User: What surface of the target does this binder cover? The target is a blue (type 1) copper domain-containing protein from a Flavobacteriales bacterium, possibly just one domain of it, and the binder is a 66-residue minibinder.

Target: MITTAGKRIALPLLLACACLSACSTPEAKDTGAATPEVAKTGHVPTSVAISIAQMKFNPDTVTIQQGDTLIFTNNDVVDHDATALPDSAWTSGPLKPGDSWKVVPGASTEYFCSIHVVMRGDIVVE

Starting binder: NRRRRRERIRRILQLIYYYLVERVNRIVDRLARRASRREREILEEIREIIQETLYDIFLAIRNALQ

Modelled complex:
Amino acid sequence: MITTAGKRIALPLLLACACLSACSTPEAKDTGAATPEVAKTGHVPTSVAISIAQMKFNPDTVTIQQGDTLIFTNNDVVDHDATALPDSAWTSGPLKPGDSWKVVPGASTEYFCSIHVVMRGDIVVE
Amino acid sequence: NRRRRRERIRRILQLIYYYLVERVNRIVDRLARRASRREREILEEIREIIQETLYDIFLAIRNALQ
């Protein structure tokens, strides 16, 4: 019988991803370019996007590596913010529709929108 | 003209929305300062309902002004 078993497919695709990593590092400069501390783990700092829409953070839980950047974009029709707990360790301040804001969290934290306090999110830093 | 009037109404809608959201936050926070743990839980549920309702009303009016 025919089984559309999507499980048997994807073998070759994984190889293509491996080629991307090494050759694409254009820049390496700097004090701590490709710095050993970051490169030592084999991790290249990346950016992770969080979309604010429909009164929610999307995704509302993210796991990132130390040094990664979070980019918050307000894709909703009202102002929002992203404010860390406790004590507002960081805050975007008001983000109008269309605004973006970046942060490199130093530690795992919970955050919320201080305008609409029912909106919450979690950041896990590994 | 018509476009200018619609833009003016939209701006007024935004001012009213943020005023009401801010006022709900201030009222709930004031009540919560003297509330028991159980009462604070109820207040937070009420805040959520009111703010979700305000957002839905804002969307409906904004869409009607498109």
């Amino acid at each position: 019988m025919i089984t559309t078993a999507g499980k048997r497919i994807a073998l070759p695709l994984l190889l293509a991803c491996a080629c991307l990593s090494a050759c694409s590092t254009p820049e390496a400069k700097d004090t701590g370019a490709a710095t050993p501390e970051v490169a030592k783990t084999g991790h290249v700092p990346t950016s992770v996007a969080i979309s604010i829409a429909q009164m929610k953070f999307n995704p509302d839980t993210v796991t990132i590596q130390q040094g990664d950047t979070l980019i918050f974009t307000n894709n909703d029709v009202v102002d929002h913010d992203a404010t860390a707990l406790p004590d507002s360790a960081w805050t975007s301040g008001p983000l109008k529709p269309g605004d973006s804001w970046k942060v490199v969290p130093g530690a795992s934290t919970e955050y919320f929108c201080s305008i609409h306090v029912v909106m919450r999110g979690d950041i896990v830093v590994e | 003209n018509r476009r200018r009037r619609r833009e003016r109404i939209r701006r007024i809608l935004q001012l009213i929305y943020y005023y009401l959201v801010e006022r709900v936050n201030r009222i709930v926070d004031r009540l919560a300062r003297r509330a028991s743990r159980r009462e604070r839980e109820i207040l937070e549920e009420i805040r959520e309902i009111i703010q979700e309702t305000l957002y839905d009303i804002f969307l409906a009016i904004r869409n009607a002004l498109q």

Reply: It covers a patch of loops, laying two helices across the target's Met55, Asp76 to Asp79, and Ile115 to Val118. Every structure and outcome discussed here is computed, not measured.

User: What does N63R do? The binder's Asn63, in helix 2, has no steady contact with the target.

Reply: Predicted binding is essentially unchanged. Arginine finds no lasting partner either, which probably explains the indifference. The starting design remains the running best.

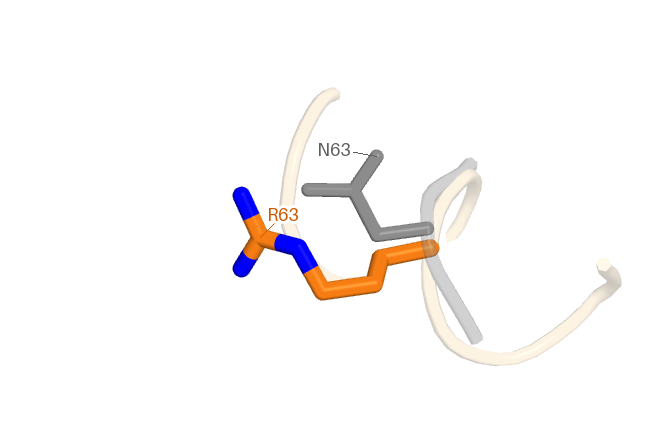
N63R, with no target residue near enough to draw; close-ups show old side chains in gray, new ones in orange and target residues in blue. In every panel, a dashed line is a polar contact in that particular model; the text goes by what most predictions agree on, which may be fewer bonds.

User: And Y55R? The binder's Tyr55, in helix 2, lies against the target's Met55, Asp76 and Val78 and hydrogen-bonds to Asp76.

Reply: This design ranks far worse, and the prediction cannot place it reliably on the target. Arginine could in principle pair with Asp76, but it likely makes a poor substitute for a flat ring resting on methionine and valine.

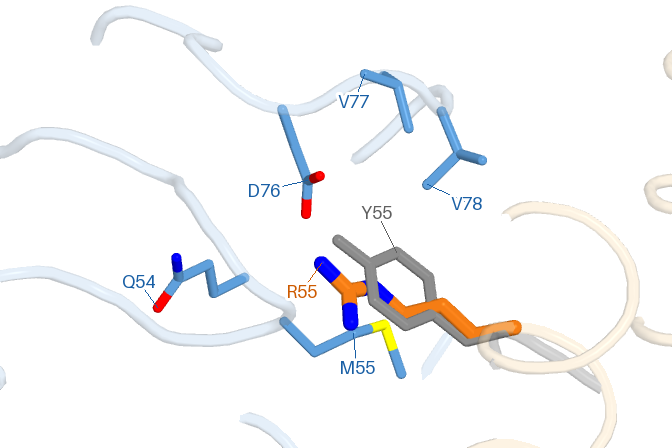
Y55R overlaid on the earlier pose, with target Met55, Asp76 and Val78.

User: What about Y55K together with R47V? Arg47, also in the binder's helix 2, rests on the target's Val117.

Reply: The pair falls far behind in the prediction, with no dependable pose. Lysine lacks the tyrosine ring, and valine may be too short to reach Val117, but the two effects cannot be separated.

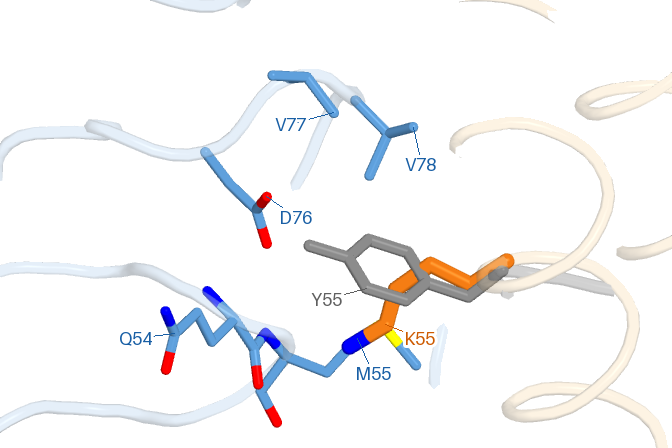
Y55K overlaid on the earlier pose, near target Met55, Asp76 and Val78.

User: Suppose Y55D is combined with N25T. The binder's Asn25, in helix 1, hydrogen-bonds to the backbone of the target's Ile115.

Reply: Predicted binding is much weaker, and the binder's placement is uncertain. Aspartate would remove the ring and put a negative charge near the target's Asp76. The threonine's share of the loss is unknown.

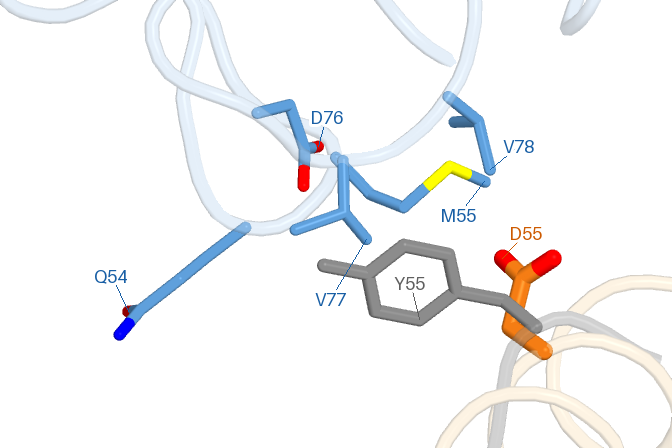
Y55D overlaid on the earlier pose, beside target Met55, Asp76 and Val78.

User: How does Y18W fare? Tyr18, in the binder's helix 1, sits against the target's Val78 and Asp79 and hydrogen-bonds to the Asp79 backbone.

Reply: It underperforms badly in silico, and no convincing pose emerges. Tryptophan is still aromatic, but it is bulkier and has no hydroxyl, so it probably cannot reproduce both the fit and the hydrogen bond.

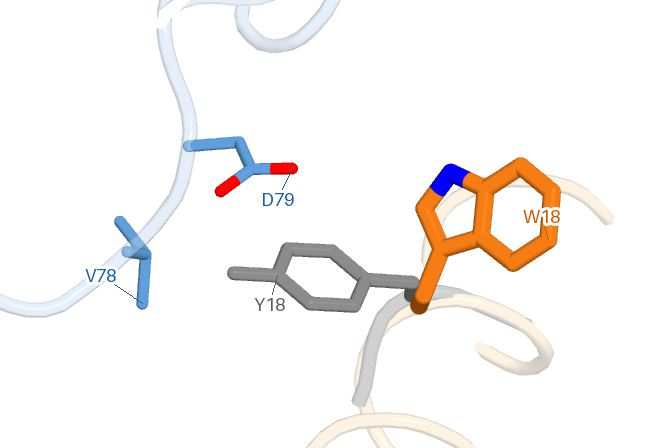
Y18W overlaid on the earlier pose, with target Val78 and Asp79.

User: What if Y18F is paired with E48W? The binder's Glu48, in helix 2, touches the target's Val118.

Reply: The design is predicted to bind far worse, again without a trustworthy pose. Phenylalanine lacks only tyrosine's hydroxyl, so this result is consistent with the bond to Asp79 mattering. However, a bulky tryptophan at 48 could also be responsible.

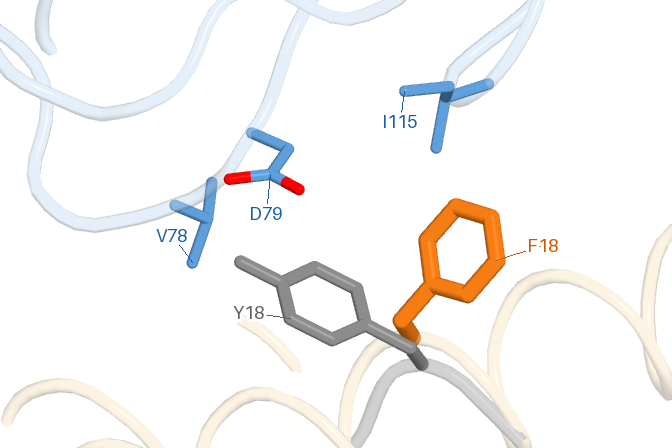
Y18F with target Val78, Asp79 and Ile115.

User: What happens with Y17P? Tyr17, in the binder's helix 1, leans on the target's Val78 and hydrogen-bonds to His116.

Reply: It ranks far below the running best, with no settled position on the target. Proline cannot offer the side-chain hydrogen bond, and it lacks the backbone NH that a helix relies on, so it may distort helix 1 too.

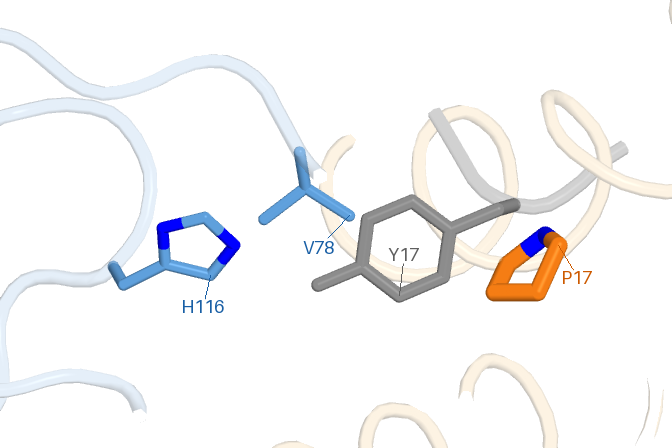
Y17P overlaid on the earlier pose, with target Val78 and His116.

User: And R47P with Y55E, replacing the binder's contacts with Val117 and with the surface around Asp76?

Reply: This pair comes out far behind in the prediction and cannot be placed with confidence. Proline may kink helix 2, while glutamate may repel Asp76. Charged replacements of either sign at 55 all accompany large losses, suggesting a need for the ring, though only Y55R stands alone.

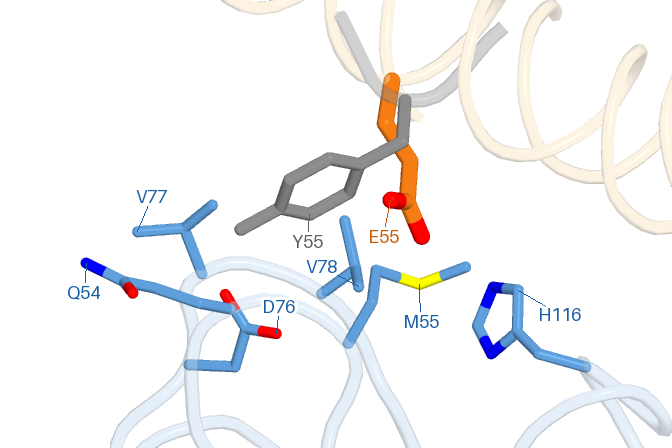
Y55E overlaid on the earlier pose, with target residues including Met55, Asp76 and Val78.

User: What about Q14K with E22R? Neither Gln14 nor Glu22, both in the binder's helix 1, touches the target consistently.

Reply: Predicted binding is stronger, and this design becomes the running best. Lys14 just grazes the target's Val77, while Arg22 makes no steady contact, so the contacts explain little. The added positive charge may suit a patch containing Asp76 and Asp79, but neither mutation can be credited individually.

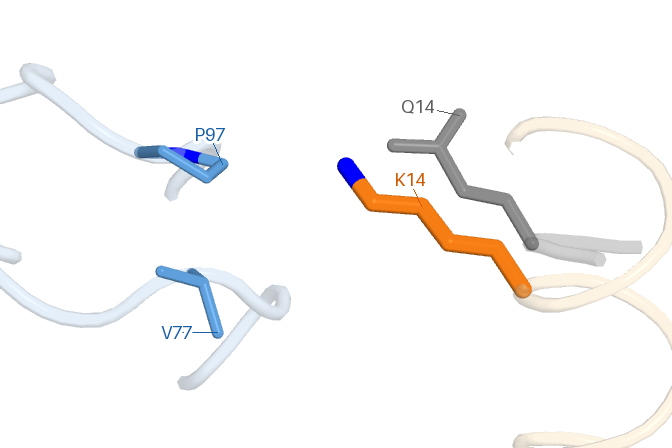
Q14K with target Val77 and Pro97.

User: On that background, what does R62Y do? The binder's Arg62, in helix 2, rests against the target's Val77.

Reply: It outperforms the running best in silico and takes its place. Tyr62 also lies on Val77, and its ring plausibly covers that nonpolar side chain better than a flexible, charged arginine does. Elsewhere, the binder's Lys14 gains a hydrogen bond to the Val77 backbone and Tyr55 loses contact with Val78, so a small shift of the interface may contribute.

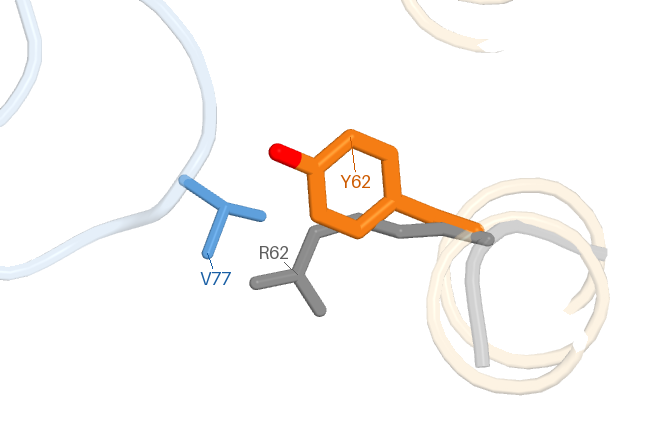
R62Y with target Val77.

User: How about E48I? In the running best, the binder's Glu48 only brushes the target's Val118.

Reply: The two designs rank about level, so glutamate stays. Isoleucine does settle against Val118, as suits two nonpolar side chains, but the fuller contact brings no clear predicted gain.

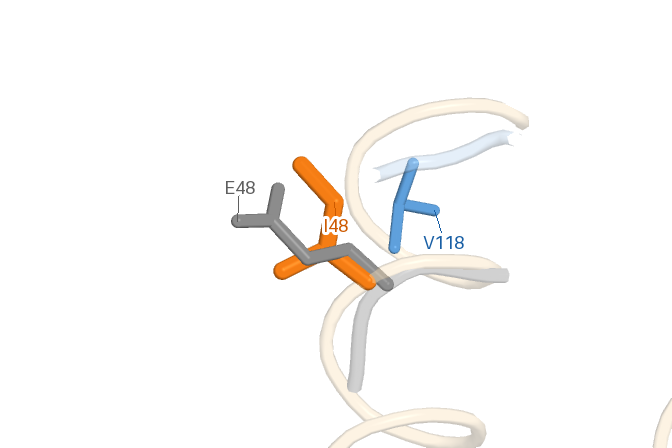
E48I with target Val118.

User: And T53S? Thr53, in the binder's helix 2, has no regular partner on the target.

Reply: The prediction hardly moves, and the mutation is not kept. Serine has no steady contact either, so the missing methyl group probably matters little to the interface.

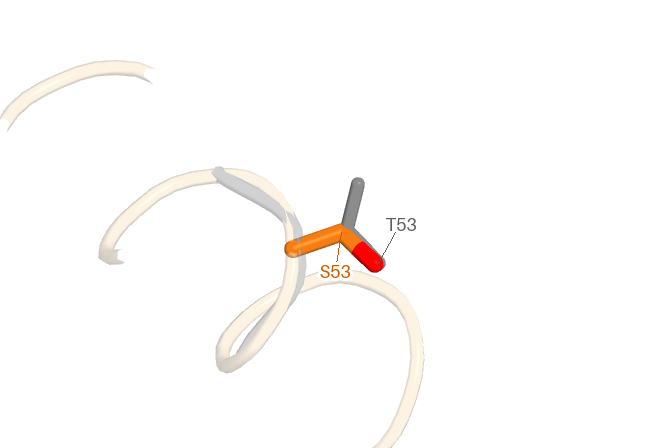
T53S, with no target residue close enough to be drawn.

User: What comes of R26Y? The binder's Arg26, in helix 1, makes no sustained contact with the target.

Reply: It is predicted to bind about as well as the running best, which stays as it is. Tyr26 does not engage the target either. An added ring seems to offer little without a surface to lie on.

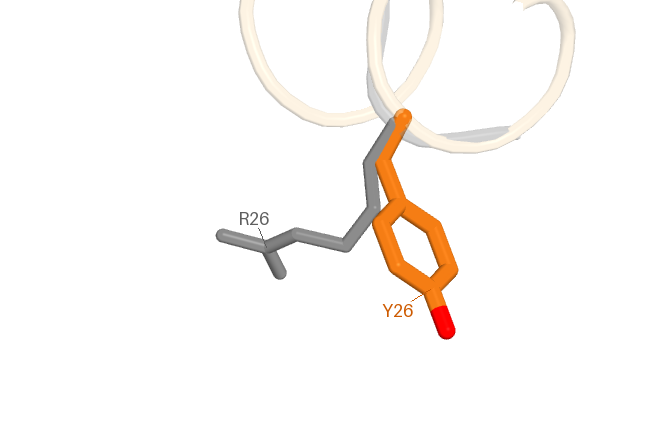
R26Y, with no target residue within drawing range.

User: What about N25D? The binder's Asn25 still has its hydrogen bond to the backbone of the target's Ile115.

Reply: This design comes out ahead in the prediction and is the new running best. Asp25 gives up that bond and only skims the target's Ile115 and Val117, while the binder's Tyr18 gains contact with Ile115. Helix 1 may settle more favorably this way, though the contacts do not establish the cause. The original hydrogen bond appears dispensable.

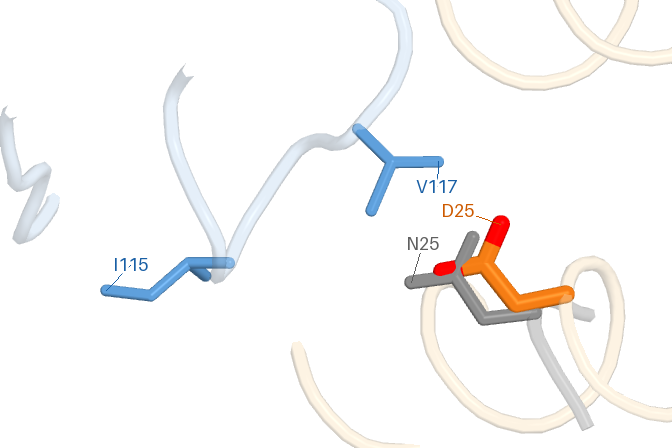
N25D with target Ile115 and Val117.

User: And Y17H? The binder's Tyr17 now lies against both Val78 and His116 of the target, and hydrogen-bonds to His116.

Reply: Predicted binding is about the same, and tyrosine is retained. His17 preserves the hydrogen bond to His116 without the packing. Taken with Y17P, this suggests that the polar link and an intact helix matter more here than the size of the ring.

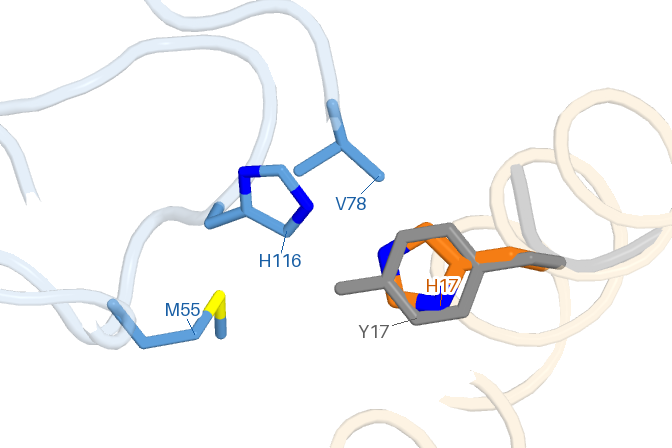
Y17H with target Met55, Val78 and His116.

User: What do E48D and Q51H do together? Glu48 and Gln51, in the binder's helix 2, both rest on the target's Val118 in the running best.

Reply: They rank much worse. Asp48 and His51 both still touch Val118, but over in helix 1 the binder's Val21 loses contact with the target's His116. The shorter acid or the stiffer ring may alter how the helices sit, though the contacts account poorly for so large a drop, and neither mutation can be singled out.

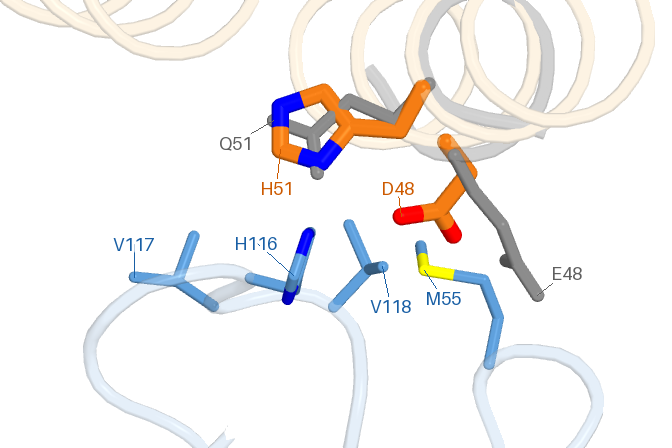
Q51H and E48D with target Met55, His116, Val117 and Val118.

User: How does Y18W behave in this background? The binder's Tyr18 now touches the target's Ile115 as well as Val78 and Asp79, and keeps its bond to the Asp79 backbone.

Reply: Once more it is predicted to bind far worse. Trp18 makes only glancing contact with Ile115, losing the hydrogen bond and the packing on Val78 and Asp79. Large losses in both backgrounds suggest that this site depends on tyrosine's particular shape and hydroxyl.

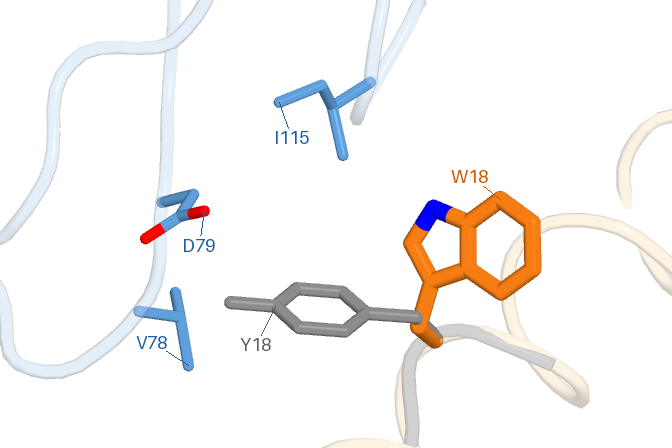
Y18W with target Val78, Asp79 and Ile115.

User: Which design is best overall, and what does this target want from a binder?

Reply: The best carries Q14K, E22R, N25D and R62Y. It ranks far better than the starting design, and its interface is predicted with confidence.

Final binder: NRRRRRERIRRILKLIYYYLVRRVDRIVDRLARRASRREREILEEIREIIQETLYDIFLAIYNALQ

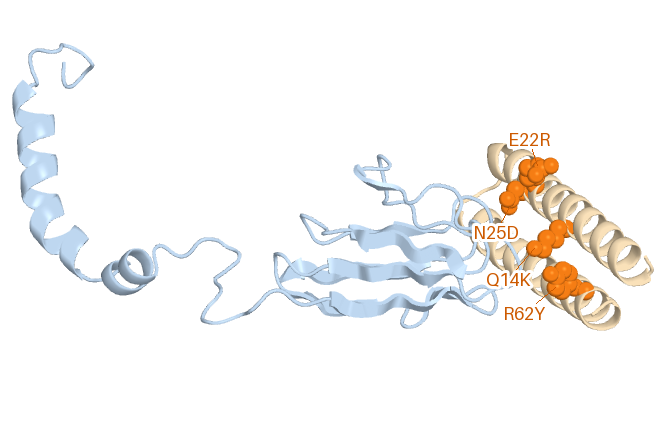
The whole final complex, with the target in pale blue, the binder in pale orange and the side chains that differ from the start as orange spheres.

The predictions favor aromatic rings on the target's nonpolar loop residues, with hydrogen bonds to the polar groups among them. The clearest preferences are for the binder's Tyr18, which spans Val78, Asp79 and Ile115 and bonds to the Asp79 backbone, and Tyr55, which covers Gln54, Met55 and Asp76 and bonds to Asp76. Position 17 accepts tyrosine or histidine as a partner for the target's His116, which the binder's Val21 also touches.

Around the target's Val77, tyrosine is favored over arginine at binder position 62, alongside Phe58, which is not varied here, and Lys14, which bonds to the Val77 backbone and comes paired with Arg22. At the target's Val117 and Val118, the binder's Arg47, Glu48 and Gln51 supply the packing, with isoleucine doing about as well at 48. Nearby, aspartate is preferred to asparagine at binder position 25.

The predictions argue against charged residues at binder position 55, tryptophan at 18, proline within the contacting helices, and E48D combined with Q51H. The substitutions at 26, 53 and 63, which do not engage the target, make little predicted difference.